The target is a bacterial ATP-binding protein: MGLAVSIIHHEFNSTVRSIRTSLRDLKAWSEINEDLDGVYNNIKVNFEHLDGYLNLFTPLNRRLQRKKEEINLLEIKSFLIDLFKNRMDRHEISFKHTNGYSKGKLYGFRSSFYPVFVNVIDNAIYWLNESNIGNKTIRLHADDSGAVYISNNGSEIDARDRERIFSLGFSRKQNGRGMGLHISNEALEKIGYKLSLDEPRDGSTVTFKISMVEE

The starting design is a 71-residue minibinder: NDDDDEEQASVIDAIYNAPTISTALVLFSRALRLFFRTGGDPDFLRLIEDAGVKMVMDVQRALANGDDDDQ

This is the structural model for those sequences.
Amino acid sequence: MGLAVSIIHHEFNSTVRSIRTSLRDLKAWSEINEDLDGVYNNIKVNFEHLDGYLNLFTPLNRRLQRKKEEINLLEIKSFLIDLFKNRMDRHEISFKHTNGYSKGKLYGFRSSFYPVFVNVIDNAIYWLNESNIGNKTIRLHADDSGAVYISNNGSEIDARDRERIFSLGFSRKQNGRGMGLHISNEALEKIGYKLSLDEPRDGSTVTFKISMVEE
Amino acid sequence: NDDDDEEQASVIDAIYNAPTISTALVLFSRALRLFFRTGGDPDFLRLIEDAGVKMVMDVQRALANGDDDDQ
């Protein structure tokens, strides 16, 4: 039996504030104890993701989530900037989008798409930080068919892992970070979309594609 | 010491077995405060990190399969 989840963020504002205070204290600890710096950053990032989900989907969206809607891709990028900008700046990652992306749209629920983008971007930042490349880049693109592409120039995905990266068992090896890819694909399938790996594009080594499943 | 170790293990187990995300958040906050109160043990902090990852994964799964929670 999985965990039963009820997202009631506004009822737990004092708990969230207490965690933020503890994270500020932990930050001070990590600045004088290098062994803890990586652990602190991982805890902070995970909590920021959780807090972002709770903030996005709690106050007004309960009334609005009854219907599928058209979602502007630029709104999603704005949310991702709010969530990840400090982390991207710290790791010197460039976060770009194309004109096609700025005009692009998805059709569905915000609760279906936002976690997918968060998950893919979080993975991209992690893999870029593991690489020794210069000019670390995450690029957002959308084509005229409505497919959305999320690319980075980090480490290549091993050919044997390209199919497995979406499996539940693979995510355990990635310290939990890969679990989101499996869950993301499940969520998209429910609304007629899929998450897949696409061919590398010019200047990138990894490209994820969000597209409608063909009838 | 042994009392601290038992309290640390107990709160970690409680996070993993929490019936709701709200309960897990309260317990996660308690774990962070316990880390400071029990001397800042790096091994305990790594357990807190792992519990945090599990919490994020549980929320992502619930959001992806929201129909299960609504039924």

The binder lies against the target with its second and third helices. On the second, Phe28, Leu32, Phe35 and Phe36 cover the target's surface around Ile19, Ser22 and Leu26. The third runs from the target's Leu36 past Leu50 and Tyr53, mixing nonpolar contacts with hydrogen bonds to Asn42, Tyr53 and Lys190. All structures and effects described here come from computer prediction, not experiment. Every edit is to the binder.

## Candidate 1

Should valine 11 to isoleucine, serine 29 to asparagine, glutamate 49 to tyrosine and valine 53 to leucine together bind worse than the starting design?

Result: Yes, far worse by prediction, and no reliable pose emerges. The edits replace Ser29 and Glu49, which hydrogen bond to the target's Ser18 and Asn42. Larger side chains may not fit these polar sites, but no edit can be singled out.

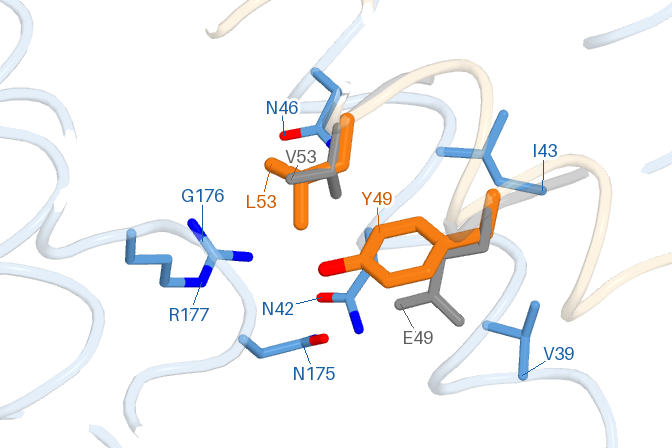
Glutamate 49 to tyrosine and valine 53 to leucine, laid onto the earlier pose near the target's Asn42 and Gly176, with old side chains gray, new ones orange and target residues blue. Throughout, dashed lines are the polar contacts of just the one model drawn; the text counts only contacts that most of the models share.

## Candidate 2

Does binding go up, go down or stay flat after arginine 46 to tyrosine?

Result: Down, as predicted. On the third helix, Arg46 only grazes the target's Asp35 and Val39, whereas tyrosine rests against Val39 and Arg90. The binder shifts, gaining contacts with the target's Thr15 and Pro115 but losing those of Val56 with Asn46 and Met57 with Met179. Accommodating the ring may cost more than it gains.

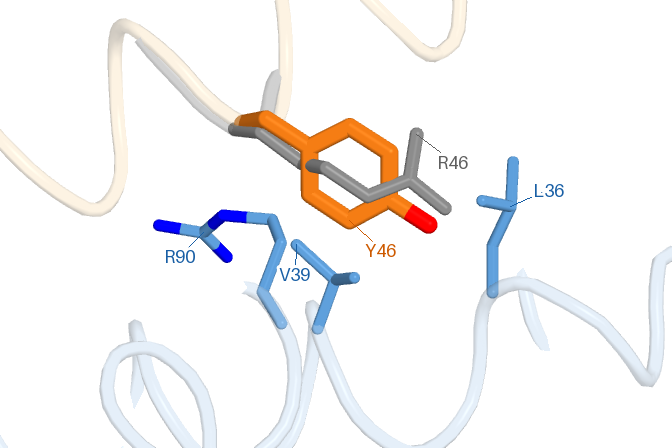
Arginine 46 to tyrosine near the target's Val39 and Arg90, with the old binder laid onto the new pose.

## Candidate 3

Does a candidate with alanine 18 to isoleucine, phenylalanine 36 to proline, arginine 46 to tyrosine and valine 56 to isoleucine deserve priority?

Result: No, predicted binding falls sharply and the placement becomes uncertain. Proline removes a ring that covers the target's Asp25 and Leu26, and it tends to disrupt helices. That is one plausible cause, but Tyr46 is already unfavorable alone, and Ile56 alters a side chain touching the target's Asn46 and Leu50.

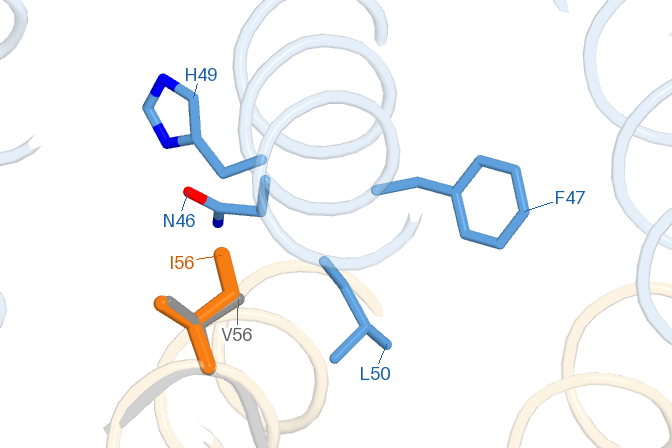
Valine 56 to isoleucine, laid onto the earlier pose beside the target's Asn46 and Leu50.

## Candidate 4

If we swap methionine 57 to glutamate, does the binder hold on any differently?

Result: Yes, it is predicted to hold on better. Met57, on the third helix, touches the target's Met179; glutamate instead lies against Arg172 and Ile183. Its carbon stem can meet the isoleucine while its negative charge may suit the nearby arginine, although no salt bridge is evident. Glu57 is carried forward.

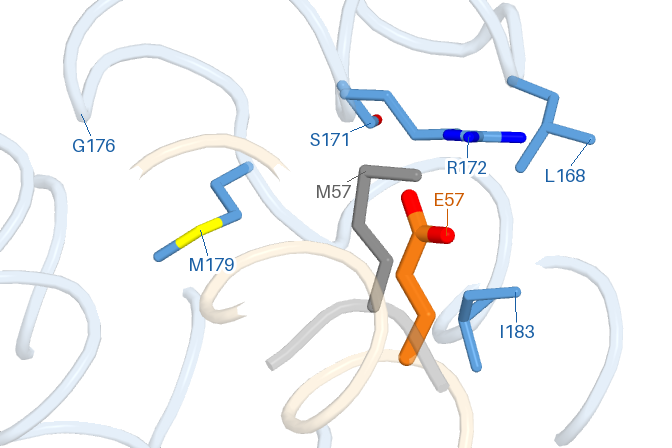
Methionine 57 to glutamate among the target's Arg172, Met179 and Ile183.

## Candidate 5

Which binds more strongly, glycine 52 to serine or the best design so far?

Result: Neither; they look equivalent in the prediction. Glycine hardly reaches the target's Asn46, while serine touches it and forms a hydrogen bond. That bond may simply replace one with water, leaving little net gain. Gly52 stays for now.

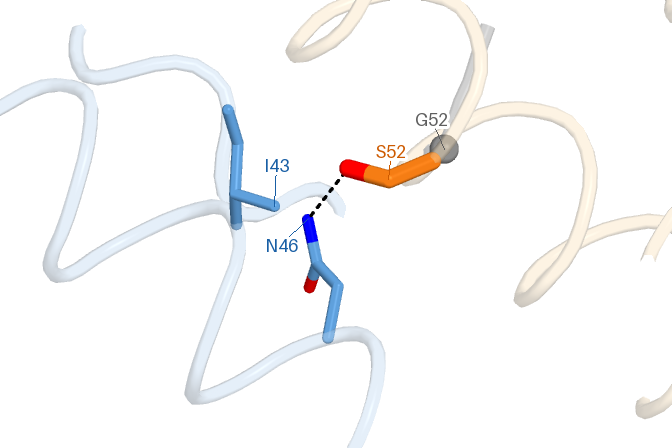
Glycine 52 to serine beside the target's Ile43 and Asn46.

## Candidate 6

Should glutamine 60 to isoleucine bind worse than the best design so far?

Result: Yes, predicted binding is far worse, with no dependable pose. Gln60, on the third helix, hydrogen bonds to the target's Tyr53 and lies against Tyr53 and Ile183. Isoleucine cannot make that bond and branches close to the backbone, so the site appears to need glutamine's polar tip, its slender shape, or both.

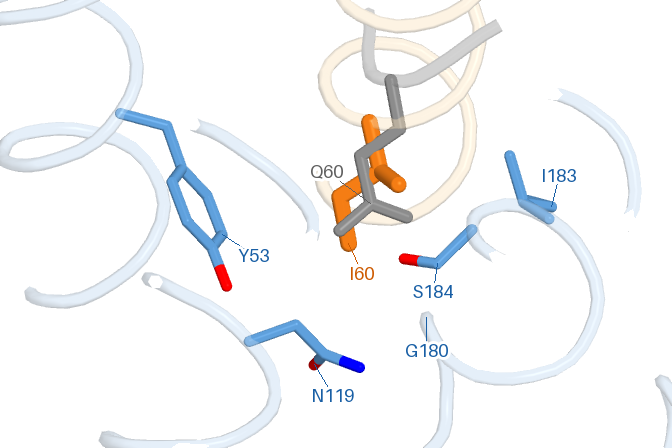
Glutamine 60 to isoleucine near the target's Tyr53, Asn119 and Ile183.

## Candidate 7

Is binding up, down or flat after serine 29 to valine, phenylalanine 35 to leucine, arginine 46 to lysine and valine 53 to glycine?

Result: Far down in the prediction, which finds no convincing placement. Valine cannot keep Ser29's hydrogen bond to the target's Ser18, leucine replaces a ring resting on Leu26 and Trp29, and glycine may loosen the third helix. Any of these could contribute.

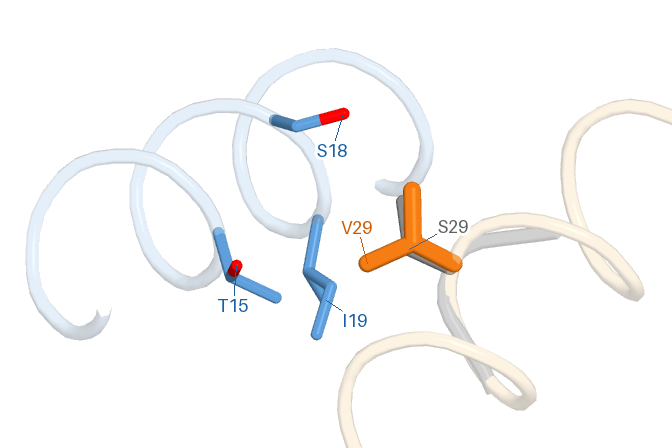
Serine 29 to valine, laid onto the earlier pose near the target's Thr15, Ser18 and Ile19.

## Candidate 8

Should we prioritize the combination of valine 26 to arginine, glycine 52 to serine, valine 53 to serine and aspartate 68 to leucine?

Result: Yes, predicted binding rises. Both serines hydrogen bond to the target's Asn46, which the old residues only brush. In the binder's tail, Leu68 settles against the target's Leu54 and Arg62, where aspartate has no steady contact. Arg26, like valine, scarcely meets the target's Thr15. Ser52 makes little difference alone, and this comparison cannot divide the credit. All four edits are carried forward.

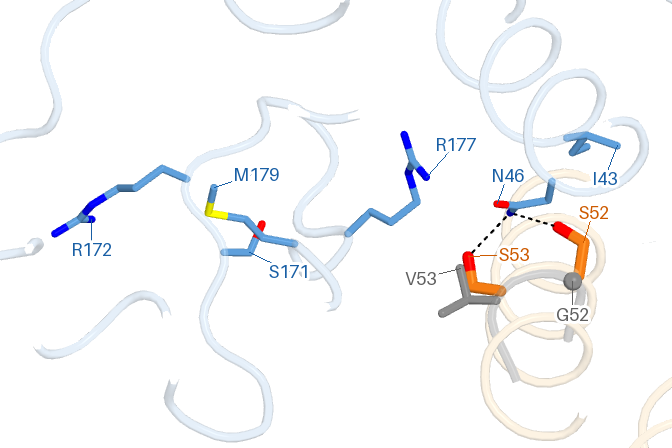
Valine 53 to serine and glycine 52 to serine near the target's Asn46 and Arg172.

## Candidate 9

Does swapping glycine 39 to leucine change the binder's hold?

Result: Yes, it is predicted to lose much of its hold, and no trustworthy pose remains. Gly39 is only in marginal contact with the target's Trp29, so contacts explain little. It sits in the loop between the two binding helices, which may need a backbone turn that glycine makes easily and leucine resists.

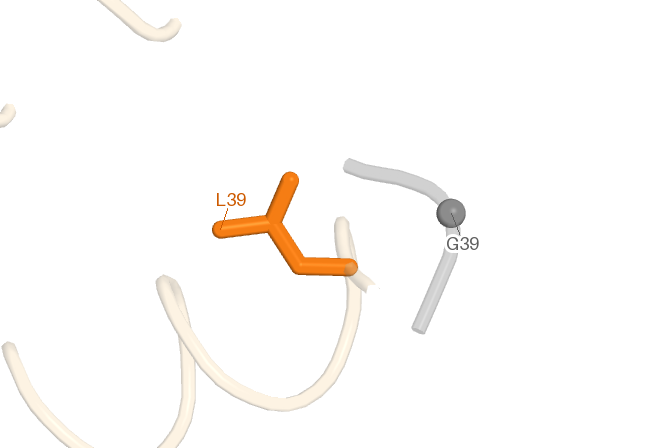
Glycine 39 to leucine, laid onto the earlier pose, with no target residue close enough to be drawn.

## Candidate 10

How does leucine 68 to aspartate rank against the best design so far?

Result: The best design so far is predicted to bind more strongly. Aspartate forms a salt bridge with the target's Arg62 but gives up leucine's packing against Leu54 and Arg62, and the binder's Leu25 loses touch with the target's Phe12. Nonpolar cover seems worth more here than a charge pair. This isolated reversal suggests that Leu68 contributes to the gain in candidate 8.

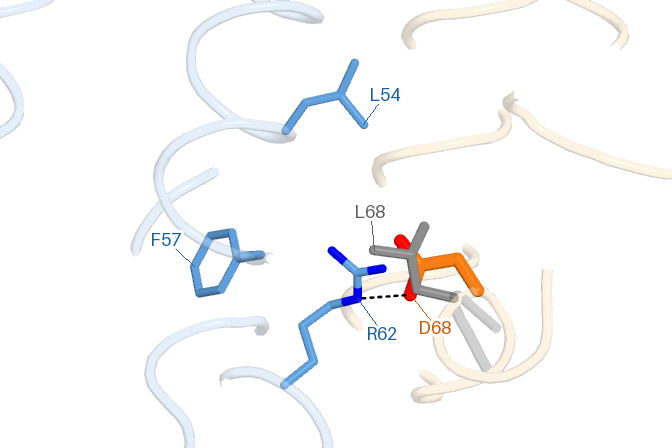
Leucine 68 to aspartate beside the target's Leu54, Phe57 and Arg62.

## Candidate 11

Should we expect weaker binding from arginine 33 to glutamine, serine 52 to glycine, serine 53 to leucine and leucine 68 to aspartate?

Result: Yes, it is computed to be worse than the best design so far. Gln33 preserves the hydrogen bond to the target's Ser18, but both serine bonds to Asn46 disappear, and Leu53 touches Gly178 instead. Asp68 finds no stable partner, and Gln60 leaves the target's Pro115. A new salt bridge from Arg26 to the target's Glu11 does not compensate. Since Asp68 is unfavorable alone, the serines' value remains unclear.

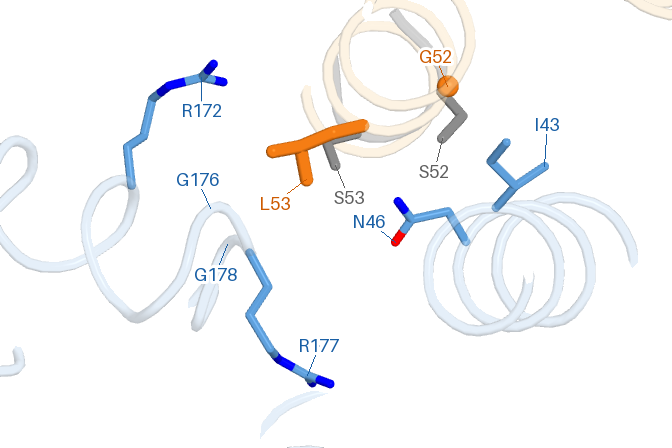
Serine 53 to leucine and serine 52 to glycine near the target's Asn46 and Gly178.

## Candidate 12

Up, down or flat: what happens to binding after asparagine 65 to leucine?

Result: Predicted binding goes down. Asn65, near the end of the third helix, hydrogen bonds to the target's Lys190. Leucine merely skims Glu186 and Lys190, and these charged neighbors probably offer a nonpolar side chain little in exchange for the lost bond.

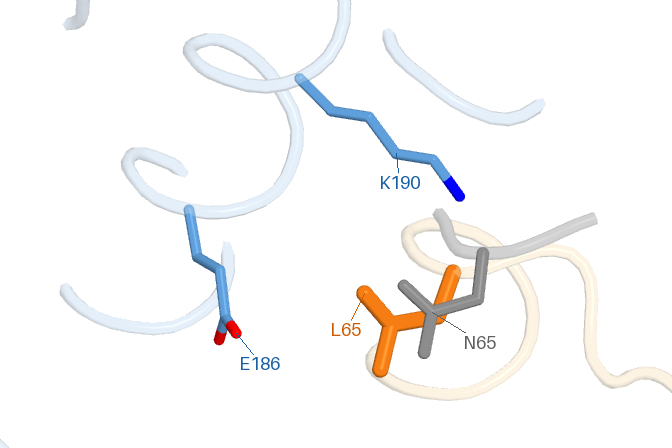
Asparagine 65 to leucine beside the target's Glu186 and Lys190.

## Candidate 13

Is it worth prioritizing leucine 25 to tyrosine, leucine 45 to valine, serine 52 to methionine and arginine 61 to aspartate together?

Result: No, predicted binding falls a long way. Tyr25 reaches beyond the target's Phe12 into a wider patch, hydrogen bonding to the backbone of Leu50 and Asp51, and Met52 trades its predecessor's hydrogen bond for broader packing. However, Val45 misses the target's Leu36 and Ile43, and Asp61 forfeits arginine's salt bridge to Glu186. The binder shifts, with Phe28, Glu57 and Val59 losing contacts as others form. The added bulk may displace the helices, though the edits cannot be separated.

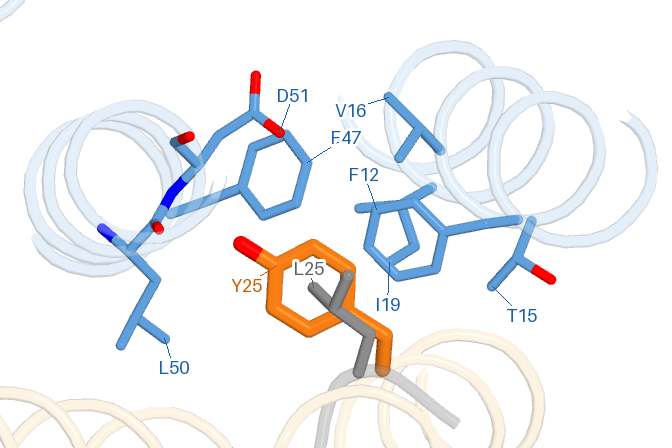
Leucine 25 to tyrosine among the target's Phe12, Ile19, Leu50 and Asp51.

## Candidate 14

If we swap leucine 47 to serine, does the binder grip any differently?

Result: Not really; predicted binding is about the same. Although position 47 lies on the third helix, neither side chain consistently touches the target, which probably explains the tolerance. Leu47 stays.

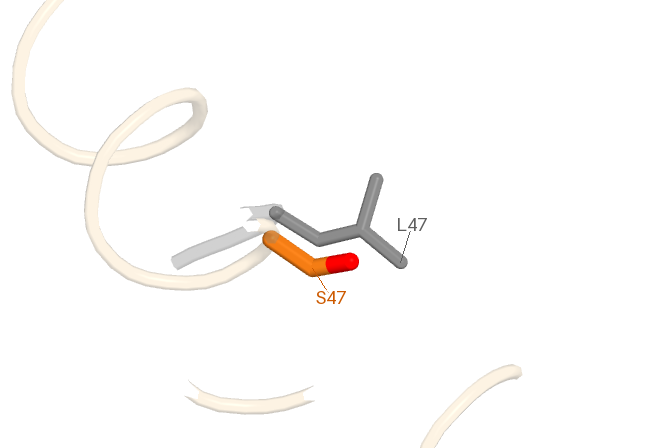
Leucine 47 to serine, with no target residue near enough to be drawn.

## Candidate 15

Which ranks higher, the best design so far or a candidate with isoleucine 21 to methionine, leucine 32 to isoleucine, leucine 45 to phenylalanine and methionine 55 to leucine?

Result: The best design so far has the stronger predicted binding. Met21 loses isoleucine's contact with the target's Leu54, while Leu55 stays on Leu50. Ile32 additionally reaches the target's Leu26, and Phe45 adds Trp29 and Tyr40. The contacts do not clearly explain the decline, but touching more residues evidently need not mean a better fit.

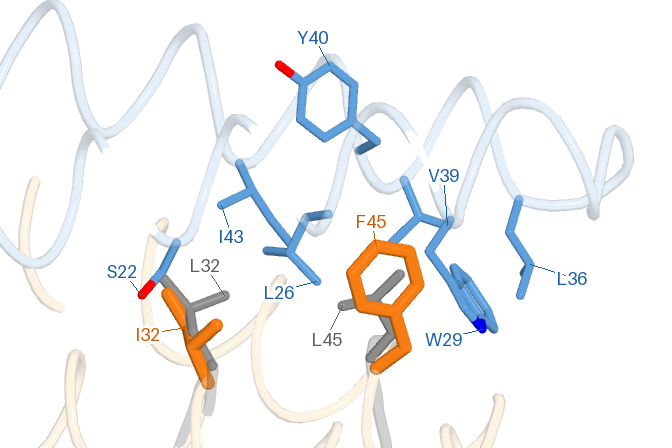
Leucine 45 to phenylalanine and leucine 32 to isoleucine near the target's Ser22, Leu26, Trp29 and Tyr40.

## The resulting design

The best design overall is candidate 8: NDDDDEEQASVIDAIYNAPTISTALRLFSRALRLFFRTGGDPDFLRLIEDASSKMVEDVQRALANGDLDDQ

It carries valine 26 to arginine, glycine 52 to serine, valine 53 to serine, methionine 57 to glutamate and aspartate 68 to leucine. It is predicted to bind far better than the start, with a confidently modelled interface.

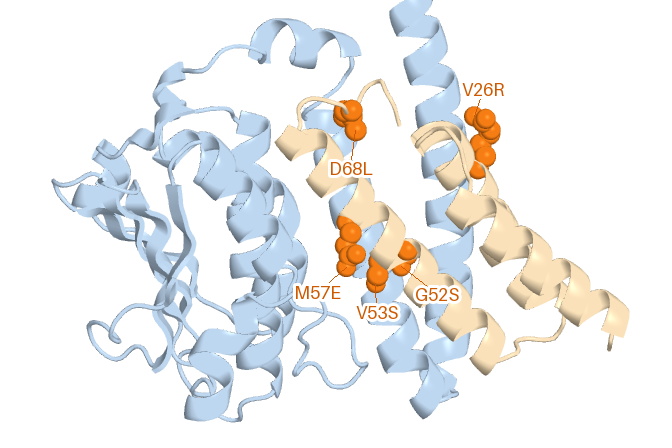
The whole final complex, with the target pale blue, the binder pale orange and side chains that differ from the start as orange spheres.

## What this target wants

The predictions favor a nonpolar strip along two helices: the binder's Phe28, Leu32, Phe35, Phe36 and Leu45 over the target's Ile19, Ser22, Leu26 and Ile43, then Val56, Val59 and Leu63 over Leu50 and Tyr53. These features come from the modelled structure rather than single edits, as do the hydrogen bonds from Ser29 and Arg33 to the target's Ser18, Glu49 to Asn42, and Ser52 and Ser53 to Asn46, and the salt bridge from Arg61 to Glu186.

Single edits give firmer evidence. They favor glutamine at binder position 60 for the target's Tyr53, asparagine at 65 for Lys190, glutamate at 57 beside Ile183, leucine at 68 against Leu54 and Arg62, and glycine in the loop at 39. Position 47 tolerates serine, and 52 accepts glycine or serine.

The predictions argue against making 60 or 65 nonpolar, placing leucine at 39 or tyrosine at 46, and trading the packing at 68 for a charge pair. New contacts that come with a shifted pose also warrant caution.